# Substitutions in a nanobody against a glucose-specific EIIA component

The target is the PTS system glucose-specific EIIA component of Borreliella burgdorferi.

Target sequence: MGFLDFFKKTATLDLIAPISGKVMSIDKVPDEAFAEKIVGDGIAILPTSNELLAPCDGKIGKIFKTNHAFSLETKEGVEIFVHFGINTLNLNGKGFTRVAEEGINVKQGEVIIRLDLEYLKEHSESVITPVVIANSDEVSSIEYSFGRLENDSEYILSSSTVLTEEIRHKISQTKPVIAGKDLVLRVKK

Starting nanobody, numbered sequentially: DVQLVESGGGLVQAGGSLRLSCAASGFTFSSSKMYWGRQAPGKGREWVSFITPTGSRTAYASSVKGRFTISRDNAKNTLYLQMNNLKPEDTALYYCAKFDIGDVGIVGASWGQGTQVTVSS

Structure prediction before any mutation:
Amino acid sequence: MGFLDFFKKTATLDLIAPISGKVMSIDKVPDEAFAEKIVGDGIAILPTSNELLAPCDGKIGKIFKTNHAFSLETKEGVEIFVHFGINTLNLNGKGFTRVAEEGINVKQGEVIIRLDLEYLKEHSESVITPVVIANSDEVSSIEYSFGRLENDSEYILSSSTVLTEEIRHKISQTKPVIAGKDLVLRVKK
Amino acid sequence: DVQLVESGGGLVQAGGSLRLSCAASGFTFSSSKMYWGRQAPGKGREWVSFITPTGSRTAYASSVKGRFTISRDNAKNTLYLQMNNLKPEDTALYYCAKFDIGDVGIVGASWGQGTQVTVSS
């Protein structure tokens, strides 16, 4: 019996990038509900790919009628919310195609929504994509992964870290993440 | 089904204080994220303050930070906003609201009638 098996029972959950792109701190999102963590705690991605993938295994809760956002609940009770762009509800579903259905179970990396990134860049106020833990007050810890530095090490920070100018500079130097492959959040329930 | 009744507004001189209350019913208050919003005459709706279900975390708009304090009493299903050092620019209709993730992108969609705060110079 390994000591590590005991720690795995504390429900550490890895969230893999649902969309490729540059990871940014949530406070850079041009919407106060996200930037002030009212919706939840997490990160944002400036996207470079055309699909929103499931960031982990779970059950799809809601896919917004306009197909720009979805929620996912894990068996541990972690509620995840992925929202493509800002004010993208106002596009009335243009540029988005629903692939998955509400209420089904999905595996990490399954396609939930397809999108036309070039169209959305042209017609959206912002394409920055929050990825948050909606019930963040019900989890014991959250870690952000901002991608890899030039030395190929993951740049991971606790959600409690004060983002100094030096830290923000390091965040700006990280490589983009790849959807379905790279860690963006680590959650302990 | 959700009912939110704001009270405690009124006329106050600049530098004064008011305490707003919001009586909640029709939902599980203790498990809900709550916030205060406001709308000044001739201006758009804006977020003022936010509180988690347990009160473990609060947030404030930069215009009110350090002057306003949000709190809740889950046993009484009541949300509060203590407003200190009031300024004429705080004059607005103040609303409490239950945060629903489905309302993301629509400020004030769930707001009720509100309580008027008027700050004279």

All structures and outcomes here are computed predictions, plausible but untested by experiment.

## K to L at position 33

The binder's K33, in CDR1, hydrogen-bonds to the target backbone at I38, V39 and A134. What happens with leucine in its place?

Result: Computed binding goes down sharply, and the starting design remains the parent. No reliable pose emerges, probably because leucine's side chain cannot donate those hydrogen bonds.

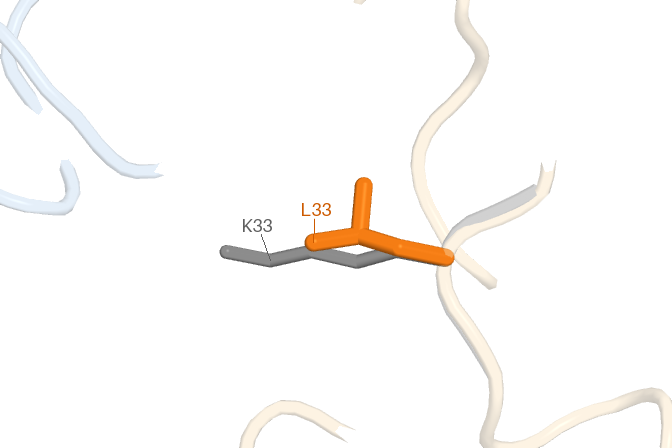
K to L at position 33, with the old side chain gray and the new orange; target residues, blue elsewhere, are too distant to appear. Throughout, dashed lines are the polar contacts of just the one model drawn; only those that persist from model to model count as bonds in the text.

## R to H at position 57, I to P at position 106

In CDR2, R57 hydrogen-bonds to the backbone of target E36 and K37 and rests against K37. In CDR3, I106 grazes target L89. How do histidine and proline compare?

Result: Predicted affinity is much higher, and this candidate becomes the parent. H57 keeps the E36 bond and K37 packing, while P106 meets target V39. Binder T52 and T54 gain hydrogen bonds to target D137, although V104 leaves target F34 and V39. Firmer CDR2 anchoring may explain the gain, but neither substitution can be credited alone.

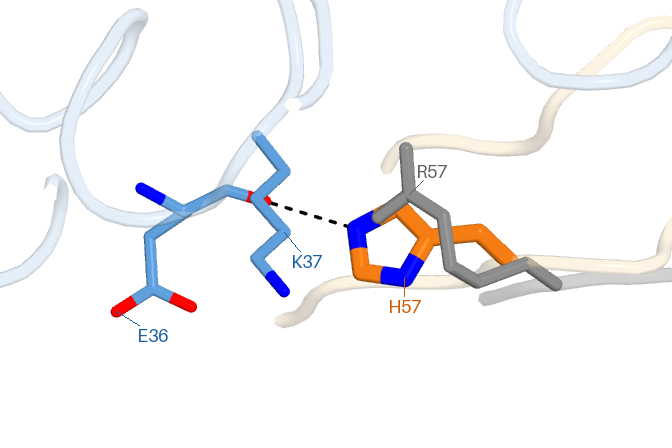
R to H at position 57, beside target E36 and K37.

## S to H at position 56, V to A at position 104

CDR2's S56 hydrogen-bonds to target D137, and CDR3's V104 brushes target F64, H68 and L89. What if the first grows and the second shrinks?

Result: The ranking hardly moves, so the parent stays. H56 only skims D137, and A104 skims L89, suggesting that neither original side chain is essential.

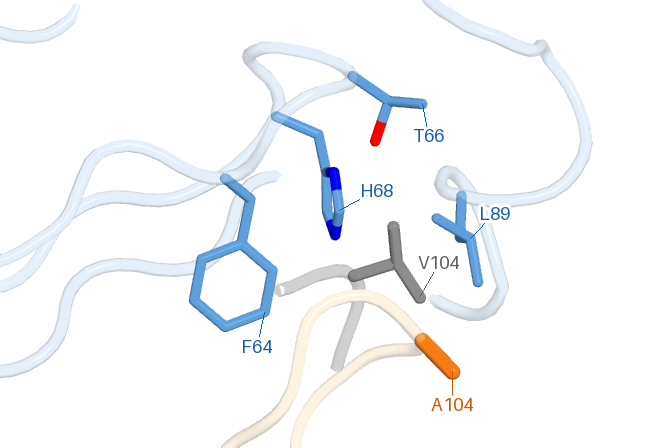
V to A at position 104, with target F64, T66, H68 and L89.

## G to T at position 102, P to I at position 106

Within CDR3, G102 lightly touches target K62 and F64, and P106 lies against target V39. What do two branched side chains change?

Result: Computed binding is about level, and the parent is kept. T102 packs against K62, I106 against target L89, and binder V104 against target F34, V39 and F81. The added contacts bring no evident benefit.

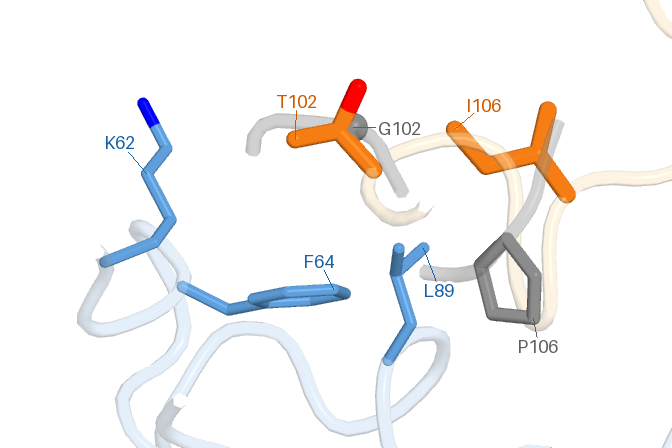
P to I at position 106 and G to T at position 102, near target K62, F64 and L89.

## P to T at position 53, G to D at position 105

P53 in CDR2 rests on target D137, while G105 in CDR3 grazes target F64. How do polar replacements fare?

Result: The pair is computed to be unfavorable and is dropped. T53 hydrogen-bonds to D137, and D105 bonds to target H68 and H83 while packing against F64, H83 and L89. Losing proline's rigidity or burying a charge might outweigh these bonds.

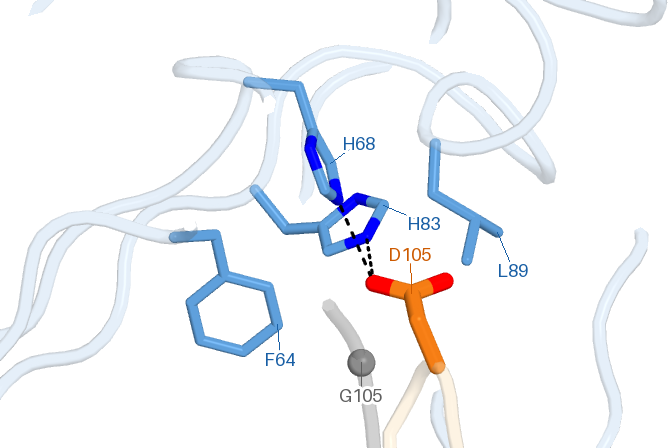
G to D at position 105, among target F64, H68, H83 and L89.

## K to V at position 33, H to Q at 57, V to M at 104, G to V at 105

Binder K33 and H57 hydrogen-bond to the target backbone, whereas V104 and G105 make glancing contact around target F64. What follows from replacing them together?

Result: This candidate ranks far lower, leaving the parent in place. It has no dependable pose. As with leucine, losing K33's bonds is a likely cause, though the other substitutions may contribute.

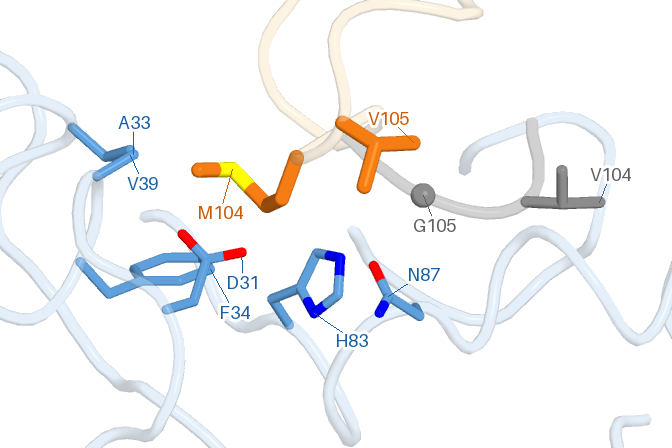
V to M at position 104 and G to V at position 105, with target F34, V39 and H83.

## P to S at position 53, H to R at 57, I to L at 101, G to E at 105

In CDR2, P53 contacts target D137, and H57 target E36 and K37. In CDR3, I101 packs against target F64 and F81, and G105 brushes F64. How does this combination compare?

Result: Predicted affinity is much lower, and the parent stands. The binder shifts, with L101 against target F81 and A134 and E105 bonded to target H68 and H83. K33 loses its bond to target I38, and framework W47 loses target E32, which may account for the drop.

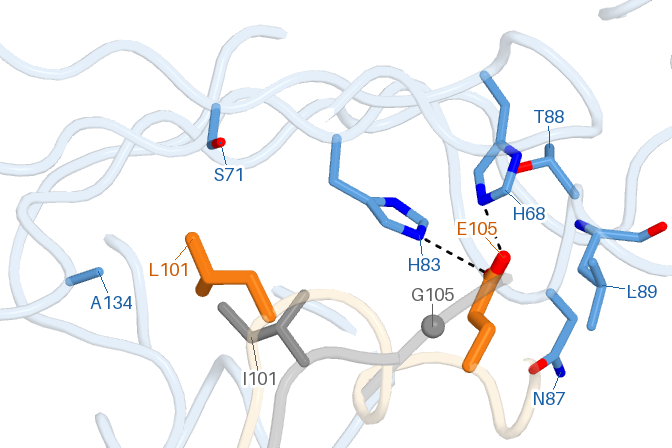
I to L at position 101 and G to E at position 105, with target H68, H83, L89 and A134.

## G to E at position 105

Binder G105 has only a faint contact with target F64. What does glutamate do on its own?

Result: Predicted affinity is essentially unchanged, so glycine stays. In a shifted pose, E105 hydrogen-bonds to target H83 and the backbone of N87, T88 and L89. The cost of stripping water from its charge may cancel that benefit.

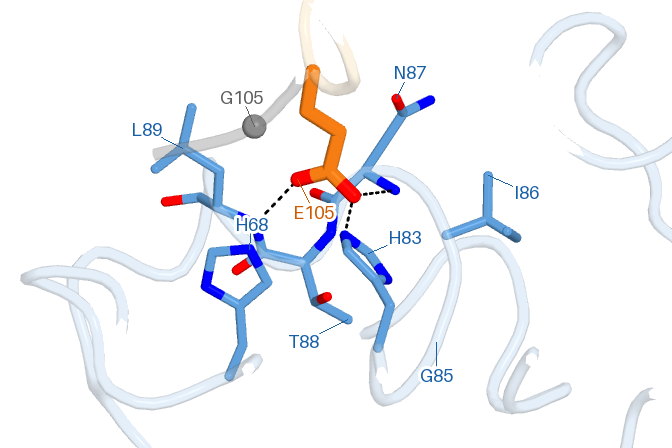
G to E at position 105, beside target H83, N87, T88 and L89.

## G to T at position 102, G to E at position 105

Both CDR3 glycines skim target F64, and G102 also skims target K62. What if both acquire side chains?

Result: The candidate ranks alongside the parent and is not adopted. T102 only grazes F64, while E105 bonds to target H68 and H83 and packs against F64 and L89. Again, the glutamate's bonds appear to add little.

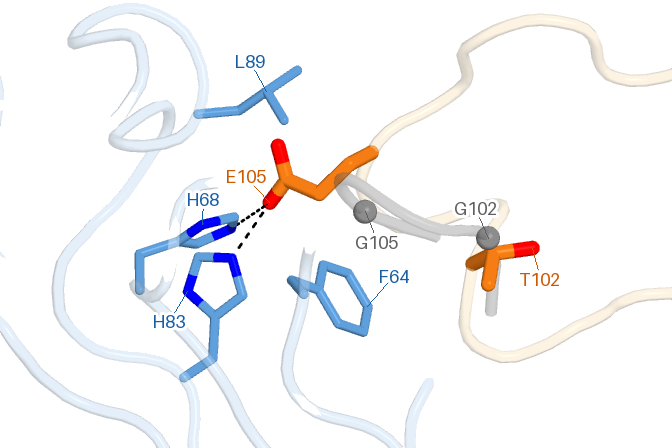
G to E at position 105 and G to T at position 102, with target F64, H68, H83 and L89.

## T to S at position 52, D to E at 100, G to T at 102, G to E at 105

CDR2's T52 bonds to and packs against target D137. CDR3's D100 has no lasting target contact, and both glycines brush target F64. How does this set fare?

Result: Computed binding goes up slightly, making this the new parent. S52 keeps the D137 bond, E100 stays clear of the target, T102 grazes F64, and E105 bonds to target H68 and H83. Since the glycine substitutions alone are neutral, position 52 or 100 probably contributes, though the contacts do not show how.

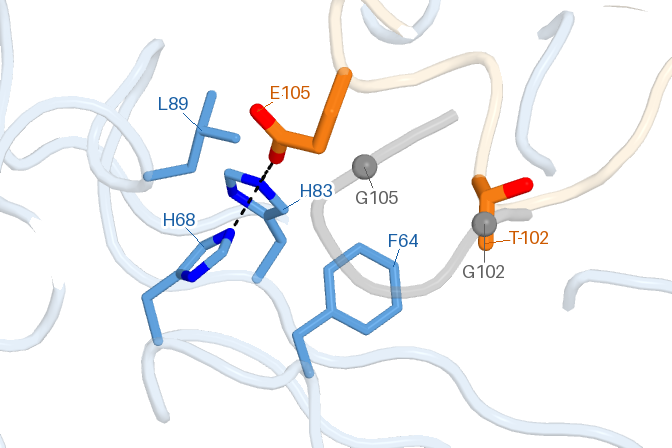
G to E at position 105 and G to T at position 102, near target F64, H68, H83 and L89.

## P to T at position 53, P to I at 106, V to R at 107, G to P at 108

Binder P53 rests on target D137, and P106 now on target L89. CDR3's V107 and G108 lack stable contacts. What comes of changing them all?

Result: Predicted affinity is lower, and the parent is retained. T53 bonds to D137, I106 packs against target F34, V39 and F81, and R107 and P108 remain unengaged. However, binder W47, F99 and I101 lose their packing against target I38, V39 and F81, respectively, which is plausibly a poor trade.

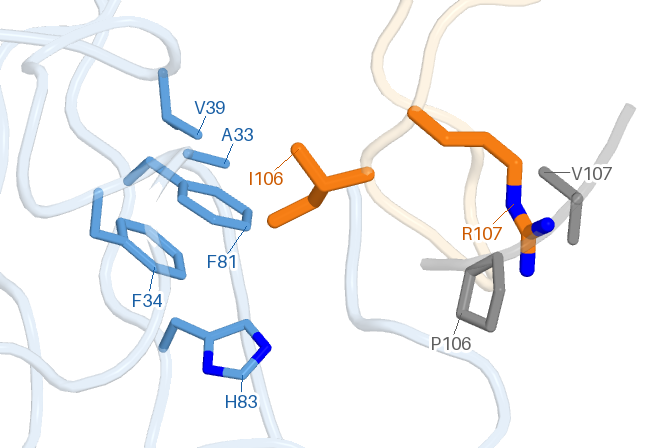
P to I at position 106 and V to R at position 107, with target F34, V39 and F81.

## A to S at position 109

A109, in CDR3, makes no persistent contact with the target. Does adding a hydroxyl matter?

Result: The substitution is computed to be slightly favorable and is carried forward. S109 has no lasting contact either, so the interface does not explain the gain.

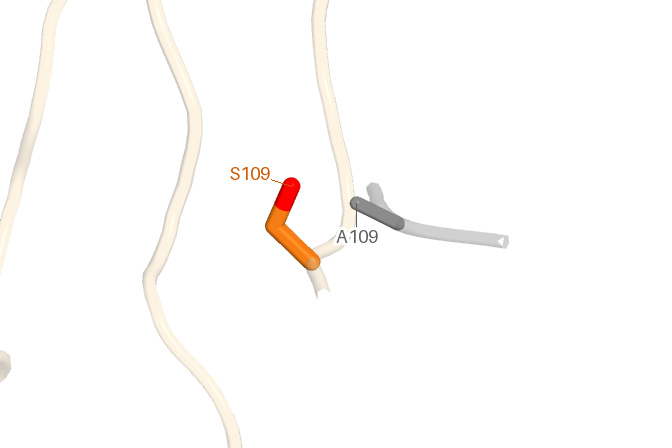
A to S at position 109, with no target residue near enough to draw.

## G to P at position 108

Neighboring G108 likewise has no steady partner on the target. What happens when proline restricts its backbone?

Result: Computed binding holds about level, and the parent stays. P108 remains unengaged, while binder I101 bonds to target K62 and binder D103 forms a backbone hydrogen bond and salt bridge with target K65. These links seem to be worth little.

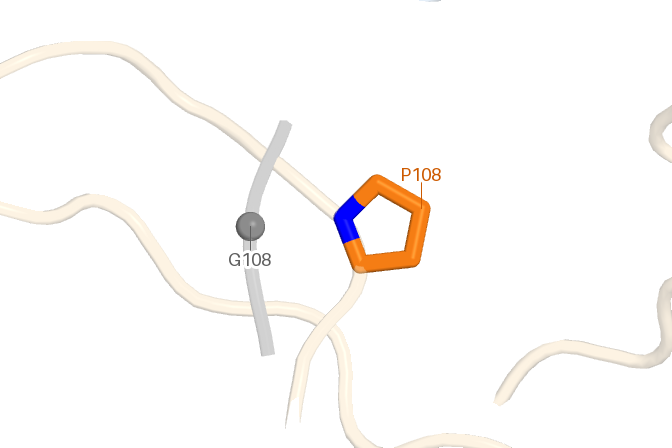
G to P at position 108, with no target residue in drawing range.

## H to E at position 57, A to R at position 59

In CDR2, H57 bonds to the backbone of target E36 and leans on K37, while A59 just reaches E36. How do charged replacements compare?

Result: The pair ranks far lower and is discarded. R59 takes over the E36 backbone bond, but E57 merely grazes target D137, and binder W47 loses target E32 and I38. Glutamate cannot donate histidine's hydrogen bond, and the bulky arginine may displace W47.

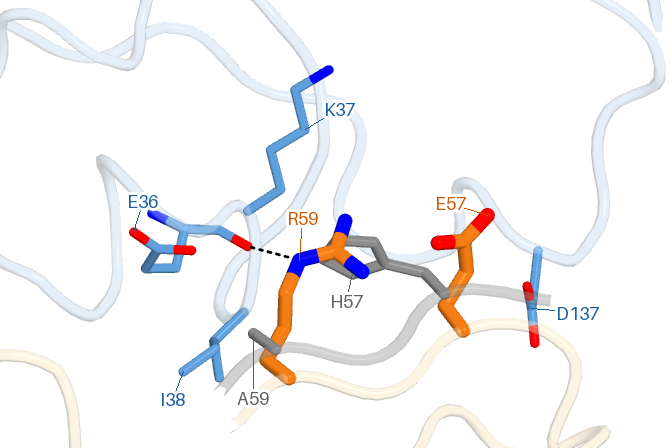
A to R at position 59 and H to E at position 57, with target E36, K37, I38 and D137.

## K to R at position 33, F to Y at 50, P to K at 53, I to V at 101

Binder K33 bonds to the backbone of target I38, V39 and A134. Binder F50, P53 and I101 pack against target I38, D137 and F81, respectively. What do these mostly conservative substitutions do?

Result: Computed binding goes down steeply, so none is kept. The pose shifts, with R33 and K53 forming salt bridges to target E79 and E138, while Y50 and V101 keep their partners. Of the backbone bonds, R33 retains only A134, and binder W47 loses target E32. The salt bridges apparently cannot compensate.

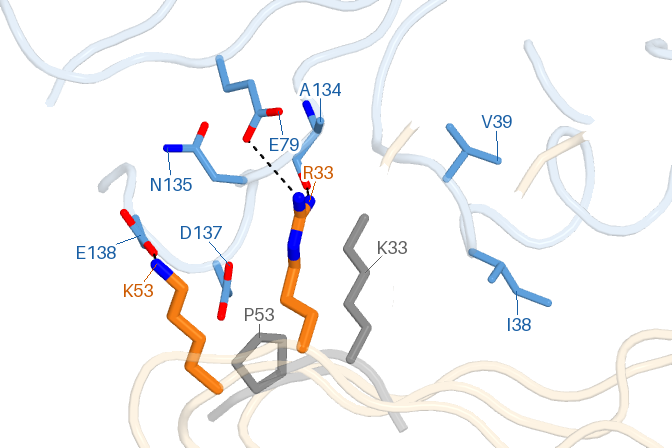
K to R at position 33 and P to K at position 53, with target E79, A134, D137 and E138.

## P to R at position 53, T to N at 54, A to L at 59, P to M at 106

Binder P53 and T54 both press against target D137, with T54 also hydrogen-bonding to it. A59 brushes target E36, and P106 now lacks a stable contact. How do larger side chains fare?

Result: The set is computed to be strongly unfavorable, and the parent stands. R53 forms salt bridges with target E79 and E138, L59 packs against target E36 and I38, and M106 meets target A33. Yet N54 scarcely reaches D137, binder S56 loses its bond there, and H57 leaves target E36 and K37. Disrupting this CDR2 network is the likely cost.

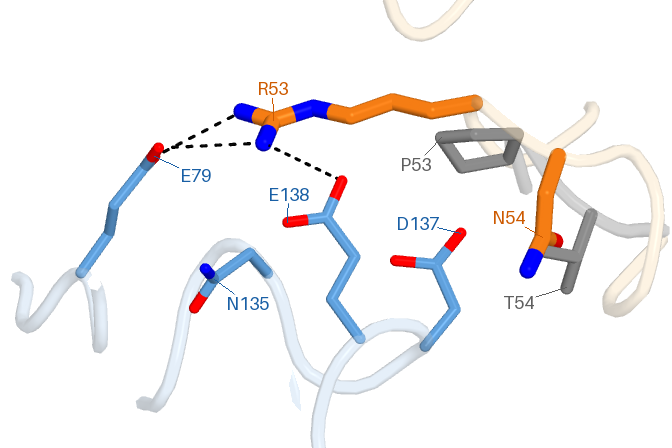
P to R at position 53 and T to N at position 54, with target E79, N135, D137 and E138.

## What does this target want from a binder?

The best design is the parent that gains S109, and its predicted affinity is much higher than the starting nanobody's. It also carries S52, H57, E100, T102, E105 and P106.

Final sequence: DVQLVESGGGLVQAGGSLRLSCAASGFTFSSSKMYWGRQAPGKGREWVSFISPTGSHTAYASSVKGRFTISRDNAKNTLYLQMNNLKPEDTALYYCAKFEITDVEPVGSSWGQGTQVTVSS

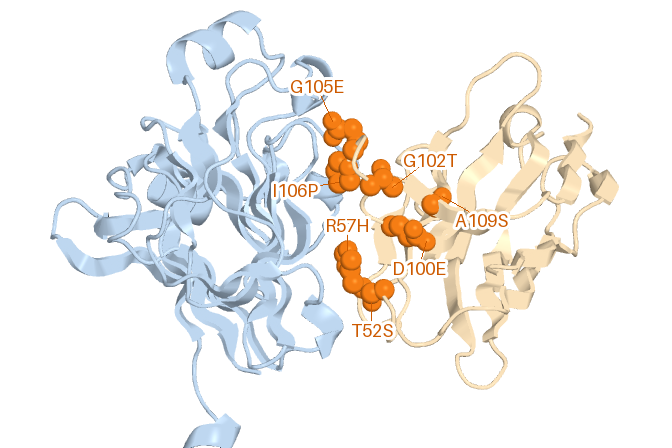
The final complex, with the target pale blue, the binder pale orange and substituted side chains as orange spheres.

The predictions favor lysine at binder position 33, donating hydrogen bonds to the target backbone at I38, V39 and A134. Every candidate replacing it ranks far lower, although only leucine is tested alone. Around it, they favor aromatic W47, F50 and F99 over target I38 and V39, with W47 also bonding to target E32, and hydrophobic I101 against target F81.

In CDR2, the favored arrangement has small hydroxyl side chains at 52, 54 and 56 bonding to target D137, proline at 53, and histidine at 57 beside target E36 and K37. Of these, S56 appears dispensable. All candidates replacing P53 rank lower, always with other substitutions present.

CDR3 positions 102 and 104 to 106 appear more tolerant, and extra contacts there do not reliably raise predicted affinity. The predictions argue against combinations that put bulky residues at 53 or 59, or that gain salt bridges and packing at the expense of K33, W47 or the CDR2 hydrogen bonds.